# Designing a minibinder against Enterocloster protein sgcE

The target is protein sgcE from Enterocloster.

Target sequence: MNGLECIYPSIYSSDHLRLLEEMRWVETEGFSHLHVDIQDSSLGLNLSFGMKVVCGLAALTSMKLQVHLMVYDPLPFVEQLSELSQVDEVLFHPGTVRYPGVVLDRIHKMGARAGFALTPSENPAELDYYKRELESVLVWTGEGGMGTFNPGSLAKIRRVRSIFGDGVCVFTDGDMNGKTIQRVRAAGADHFIVGRDLFQAGDRHEKVRELERVVGTF

Starting binder sequence: SDDEIEAELERAFDEAFDAQVAVYRRYGGSPEGEEEFRRRKAAKVRAHDAFQRFAEARRERES

Predicted complex (target, then binder):
């Protein structure tokens, strides 16, 4: 099996003036999914991909898209994403809505997997209420999925795995590289969102081989 | 050689990718181009799969 299936490149870290070329490179290296952030600055300082970019990626890529809604109102985006067969998973922040169950239901009605993304302050214990409705949980391992790896995230990863057992995929996002991937995997993560380490590598092909070796040892 | 075969498969993927992009740019996803676009995307997916399967099989033989 291709060991890269557990690594989701984050296109946010790519050269946004060359997105088509960046997408092609990721496809060439054999990744199965692309992680795509939609950010309206409500949960951080960034504005990133709007629906026009997401639609273009979905139209042109053979990869599946995991869309991360970092927005205050995810439902309108879920409605638009429902038109895109390449989107197979949607993540959102449950703290942005009063009724997360409604958003989960809409994601499932479009035929996609649904997941919660947790801010550093959110308590995983509250997720038990939604246990049977979640396919994935994303844990930020750096502030806003950026910055430097914070070892404090390891306890939250362990708690998520303890609550859900083998019932969900546990994603990590924030300063993921060969070393930090090993640390979060030991805590219970099984999928790794990699941005800067991939897109800013001096030798991109060798970086992909390095990551493949790291995940292959698990 | 395996290097030459892999390069040829990657080139075939590149060409299929470019053909898909050209149709997308011409029609912008409009109904007029939908059949040709779907056909080109399917061809690109097949070329991508062929390239990836060869590359993966090669890596397994070399590991």
């Amino acid at each position: 099996m291709n060991g890269l299936e557990c690594i989701y490149p984050s296109i946010y870290s790519s050269d946004h003036l060359r997105l088509l070329e960046e997408m092609r490179w990721v496809e060439t290296e054999g990744f199965s999914h692309l992680h795509v952030d939609i950010q309206d600055s409500s949960l951080g300082l960034n504005l990133s991909f709007g629906m026009k970019v997401v639609c273009g990626l979905a139209a042109l890529t053979s990869m599946k898209l995991q869309v991360h809604l970092m927005v205050y109102d995810p439902l309108p985006f879920v409605e638009q994403l429902s038109e895109l067969s390449q989107v197979d998973e949607v993540l959102f922040h449950p703290g942005t809505v009063r009724y997360p169950g409604v958003v989960l239901d809409r994601i499932h009605k479009m035929g996609a997997r649904a997941g919660f993304a947790l801010t550093p302050s959110e308590n995983p214990a509250e997720l038990d209420y939604y246990k049977r409705e979640l396919e994935s949980v994303l844990v930020w391992t750096g502030e806003g999925g950026m910055g430097t790896f914070n070892p404090g995230s390891l306890a939250k990863i362990r708690r998520v795995r303890s609550i859900f057992g083998d019932g969900v995929c546990v994603f990590t996002d924030g300063d993921m590289n060969g070393k930090t991937i090993q640390r979060v995997r030991a805590a219970g993560a099984d999928h790794f969102i990699v941005g800067r380490d991939l897109f800013q590598a001096g030798d991109r092909h060798e970086k992909v081989r390095e990551l493949e070796r790291v995940v292959g040892t698990f | 050689s395996d290097d030459e075969i892999e390069a040829e498969l990657e080139r075939a993927f590149d060409e299929a990718f470019d053909a898909q992009v050209a149709v997308y740019r011409r029609y912008g996803g409009s109904p007029e181009g939908e059949e040709e676009f779907r056909r080109r995307k399917a061809a690109k997916v097949r070329a991508h799969d062929a390239f990836q399967r060869f590359a993966e099989a090669r890596r397994e033989r070399e590991s």

All structures here are predicted, and every change in binding is computed from them rather than measured.

## Trial 1

What happens when the binder has arginine in place of His48 and tryptophan in place of Glu56? The pair is predicted to be very harmful. His48 hydrogen-bonds to target Ser62 and the Glu27 backbone, and binder Glu56 to the backbone of target Asn2. The variant cannot be placed reliably, so the blame cannot be divided. The starting sequence remains the working design.

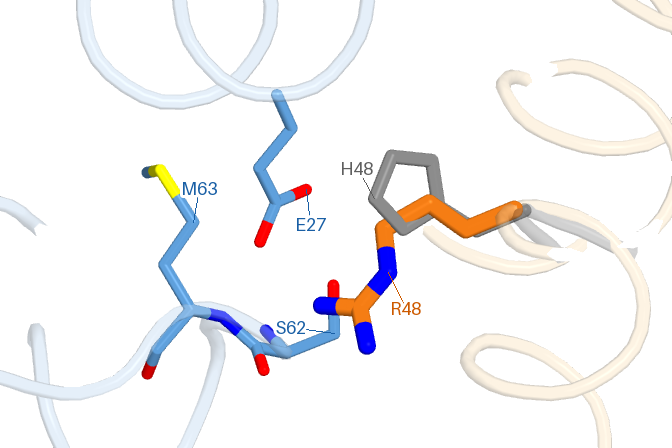
Arginine (orange) in place of His48 (gray), overlaid on the earlier pose near target Glu27, Ser62 and Met63 (blue). These views use one predicted model apiece and draw its polar contacts as dashes; the discussion ignores those that don't recur across predictions.

## Trial 2

How does tyrosine in place of Ser30, in the binder's loop, fare? It is predicted to be very helpful, and joins the working design. Serine has no lasting contact, and tyrosine only grazes target Lys52, which hardly explains the gain. Changes elsewhere may contribute: binder Asp18 gains a salt bridge to target Arg24, and binder Arg59 rests against target Arg209, although hydrogen bonds to target Ala59 and Ser62 disappear.

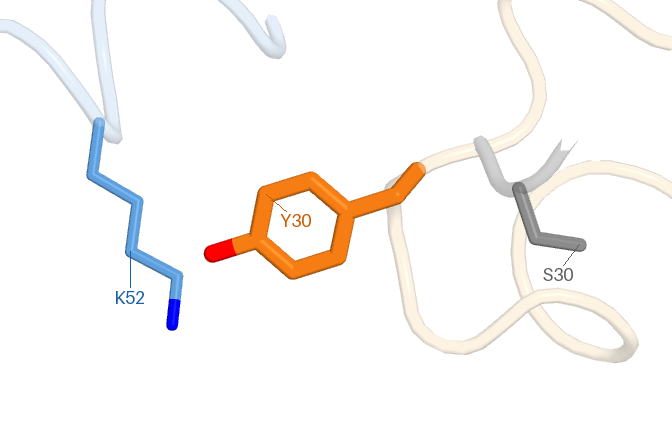
Tyrosine in place of Ser30 near target Lys52, with the old binder overlaid on the new pose.

## Trial 3

What about lysine in place of Phe17 and leucine in place of Phe37? Together they are predicted to be very harmful, and no dependable pose emerges. In the working design, Phe17 lies against target Leu20, Met23 and Arg24, while binder Phe37 covers target Ala59 and Leu60. Lysine probably suits the first, largely greasy patch poorly, but neither substitution is tested alone.

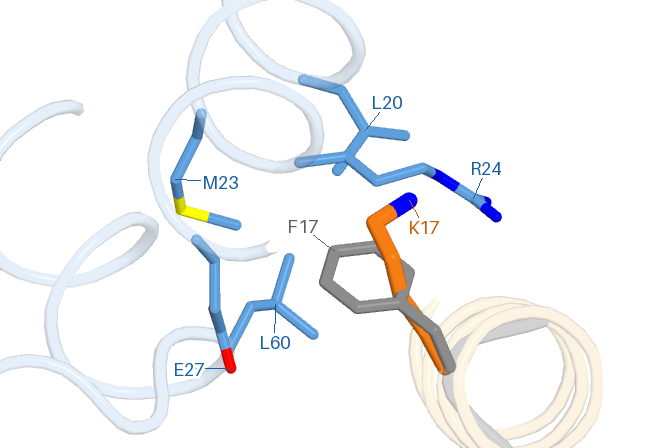
Lysine in place of Phe17, overlaid on the earlier pose near target Leu20, Met23, Arg24, Glu27 and Leu60.

## Trial 4

What comes of histidine in place of Tyr27, alanine in place of Val45 and arginine in place of Glu56? The set is predicted to be helpful, and all three are kept. Binder position 27 still has no stable contact, and position 45 still skims target Ser62. Arg56 leans on target Asn2 without glutamate's hydrogen bond. These contacts offer no clear reason for the gain.

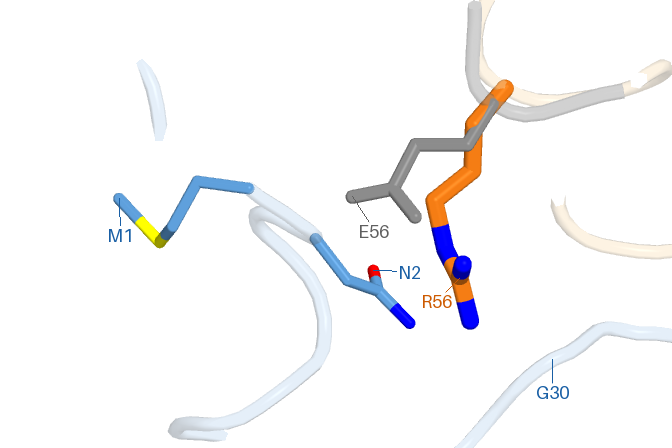
Arginine in place of Glu56, near target Met1, Asn2 and Gly30.

## Trial 5

How does the binder respond to lysine in place of Ala45 and leucine in place of Phe51? This pair is predicted to be harmful. Lys45, like alanine, only brushes target Ser62. Leu51 scarcely reaches target Thr28, where the larger ring rests, and binder Arg59 stops packing against target Arg209. Looser packing may account for the decline.

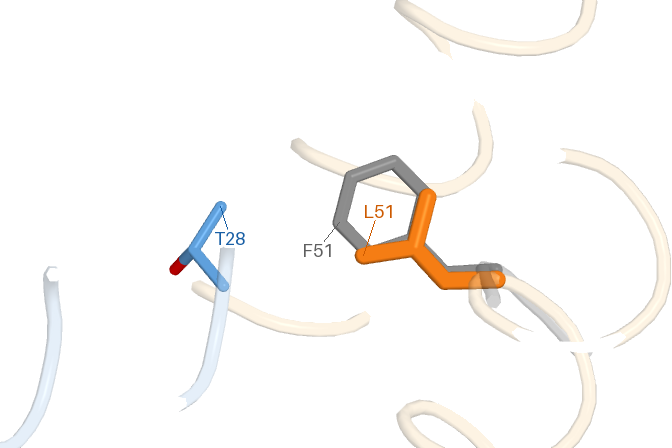
Leucine in place of Phe51, near target Thr28.

## Trial 6

What do tyrosine in place of Phe13 and methionine in place of Gln20 do in the binder's first helix? They are predicted to be helpful, and both enter the working design. Tyr13 keeps the ring against target Glu27 and Thr28 and adds a hydrogen bond to Glu27. Met20 gives up a hydrogen bond to the target's Ala59 backbone but offers neighbouring Leu60 a nonpolar partner. Either could supply the benefit.

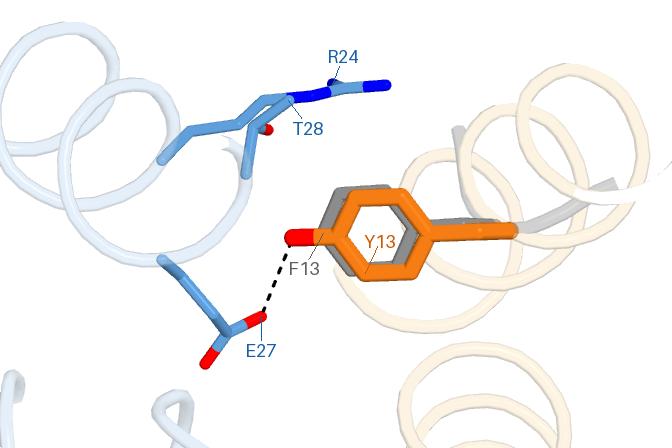
Tyrosine in place of Phe13, near target Arg24, Glu27 and Thr28.

## Trial 7

What if the second helix carries alanine in place of Phe37, leucine in place of Phe51 and lysine in place of Arg56? The combination is predicted to be very harmful. Ala37 no longer reaches target Ala59 and Leu60, and binder Lys56 has no lasting contact. The binder shifts, and its Lys41 loses its hydrogen bonds to the target backbone. Leu51 does settle against target Glu27 and Thr28, apparently without making up the loss.

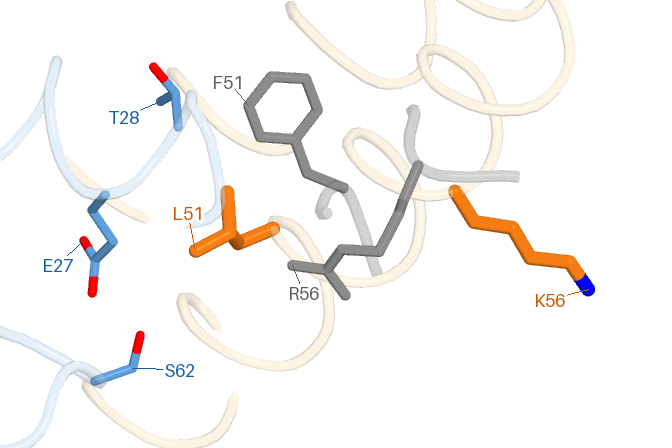
Leucine in place of Phe51 and lysine in place of Arg56, with target Glu27, Thr28 and Ser62 and the old binder overlaid on the new pose.

## Trial 8

What follows from phenylalanine in place of Tyr13 and histidine in place of Tyr24? The two are predicted to be very harmful. Without the hydroxyl, Phe13 loses both its hydrogen bond and its packing with target Glu27. His24 still meets target Leu60, but binder Phe37 comes away from target Ala59. This fits a useful role for the Tyr13 hydroxyl without isolating it.

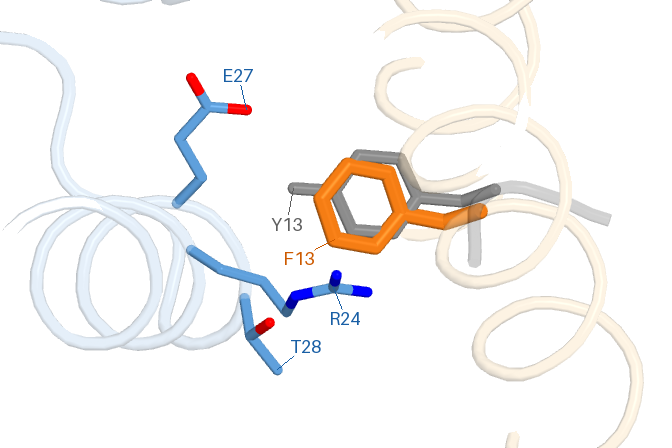
Phenylalanine in place of Tyr13, near target Arg24, Glu27 and Thr28.

## Trial 9

How about leucine in place of Phe17, glutamine in place of Tyr24 and methionine in place of Gln52? These substitutions are predicted to be very harmful, and leave the binder's placement uncertain. They remove the rings that cover target Leu20 and Leu60, along with the amide that hydrogen-bonds to the target's Thr28 backbone. Any of these losses might matter.

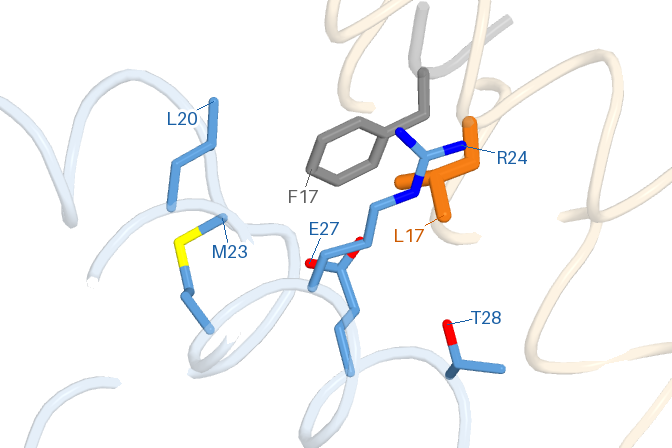
Leucine in place of Phe17, overlaid on the earlier pose near target Leu20, Met23, Arg24, Glu27 and Thr28.

## Trial 10

What does histidine in place of Phe17 do alone? It is predicted to be harmful. His17 stays against target Arg24 but lets go of Leu20 and Met23, and binder Tyr13 loses its packing too. A smaller, more polar ring seems a poorer cover for this hydrophobic patch.

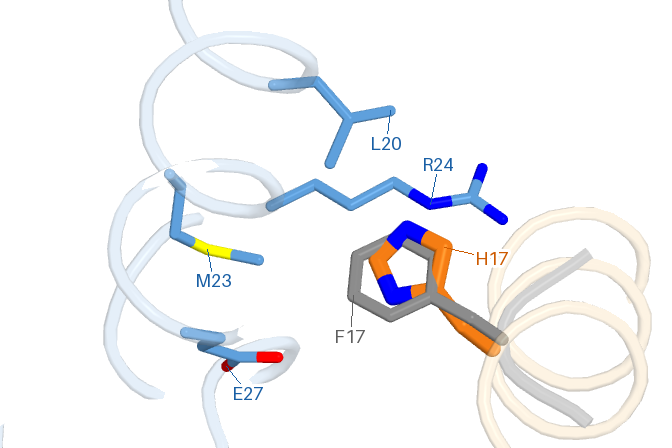
Histidine in place of Phe17, near target Leu20, Met23, Arg24 and Glu27.

## Trial 11

And aspartate in place of Tyr24? This substitution is predicted to be very harmful, with no trustworthy pose to inspect. The tyrosine lies against target Leu60, and a short, charged side chain would probably pay to shed water there while getting little back.

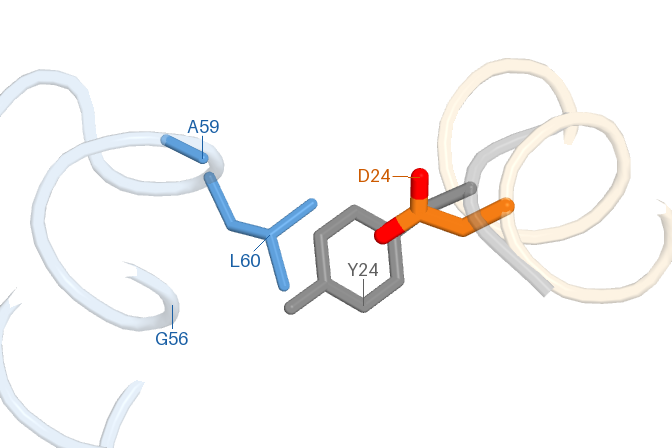
Aspartate in place of Tyr24, overlaid on the earlier pose near target Gly56, Ala59 and Leu60.

## Trial 12

How does isoleucine in place of Tyr24 compare with the working design? It is predicted to be harmful, though less so than aspartate. Ile24 keeps contact with target Leu60, and binder Tyr30 now rests on target Gly56, Ala59 and Leu60, but binder Phe37 loses target Ala59. Hydrophobic character seems to replace only part of what tyrosine provides.

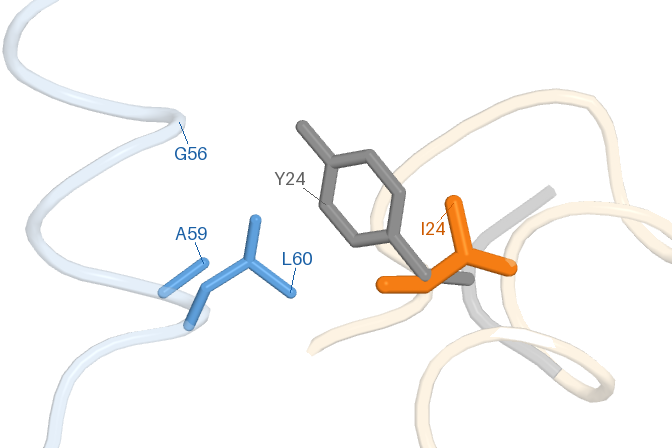
Isoleucine in place of Tyr24, near target Gly56, Ala59 and Leu60.

## Trial 13

What results from glutamate in place of Asp14, tryptophan in place of Phe37 and glutamine in place of Phe51? The trio is predicted to be very harmful, and the complex cannot be modelled with confidence. A longer acid might disturb the salt bridge from binder Asp14 to target Arg24, or tryptophan might crowd target Ala59 and Leu60, but the cause stays open.

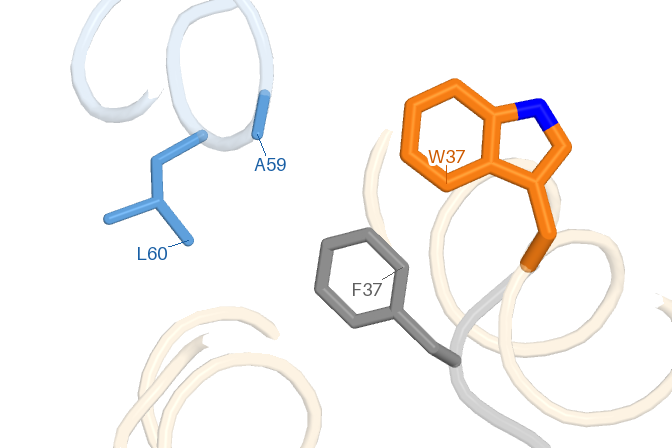
Tryptophan in place of Phe37, overlaid on the earlier pose near target Ala59 and Leu60.

## Trial 14

Where do asparagine in place of Asp14, aspartate in place of Phe17 and lysine in place of Arg59 lead? As a group they are predicted to be harmful. Asn14 loses the salt bridge to target Arg24. Asp17 forms its own, but abandons target Leu20 and Met23 and sits near the like charge of Glu27. Binder Lys59 preserves the salt bridge to target Glu212. The new charge pair may partly offset the lost packing.

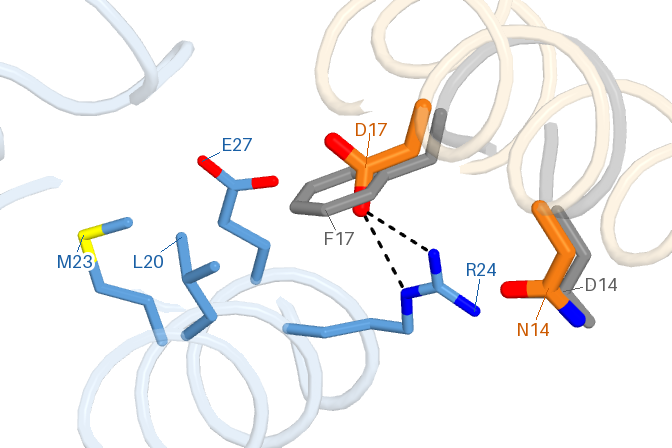
Aspartate in place of Phe17 and asparagine in place of Asp14, near target Leu20, Met23, Arg24 and Glu27.

## Trial 15

What is the effect of isoleucine in place of Phe17? It is predicted to be very harmful. Ile17 packs only against target Arg24, binder Tyr13 slips off target Thr28, and binder Asp14 loses its backbone hydrogen bond to target Arg24. Since histidine costs less, shape probably matters here as well as greasiness, and isoleucine's branching near the backbone may fit this helix poorly.

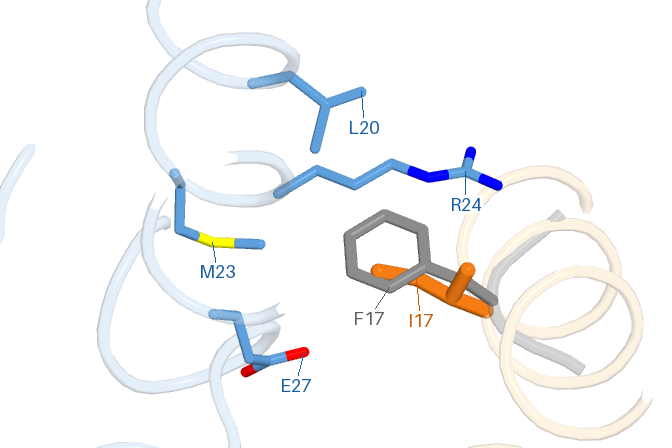
Isoleucine in place of Phe17, near target Leu20, Met23, Arg24 and Glu27.

## What the predictions favor

The best design is the working design from trial 6, which carries Tyr13, Met20, His27, Tyr30, Ala45 and Arg56. It is predicted to bind far better than the start, through a confidently modelled interface.

Final sequence: SDDEIEAELERAYDEAFDAMVAVYRRHGGYPEGEEEFRRRKAAKARAHDAFQRFARARRERES

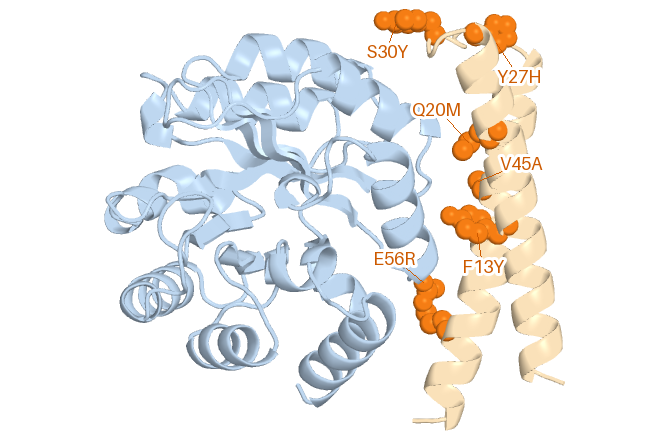
The final complex, with the target pale blue, the binder pale orange and side chains that differ from the start as orange spheres.

The predictions favor aromatic rings over the target's hydrophobic patches. The clearest cases are binder Phe17, on target Leu20, Met23 and Arg24, and binder Tyr24, on target Leu60. Binder Phe37 also appears important, though it is never changed alone. Tyrosine is strongly favored over serine at loop position 30, for unclear reasons, and Tyr13 and Met20 are favored as a pair.

Around this core, the preferred model matches the target's polar groups. Binder Asp14 and Asp18 pair with target Arg24, binder Tyr13 and Lys44 engage target Glu27, and binder Arg59 pairs with target Glu212. The binder's Lys41, His48 and Gln52 donate hydrogen bonds to the target backbone. The predictions argue for keeping this network and against putting smaller, charged or branched aliphatic side chains at binder positions 17 and 24.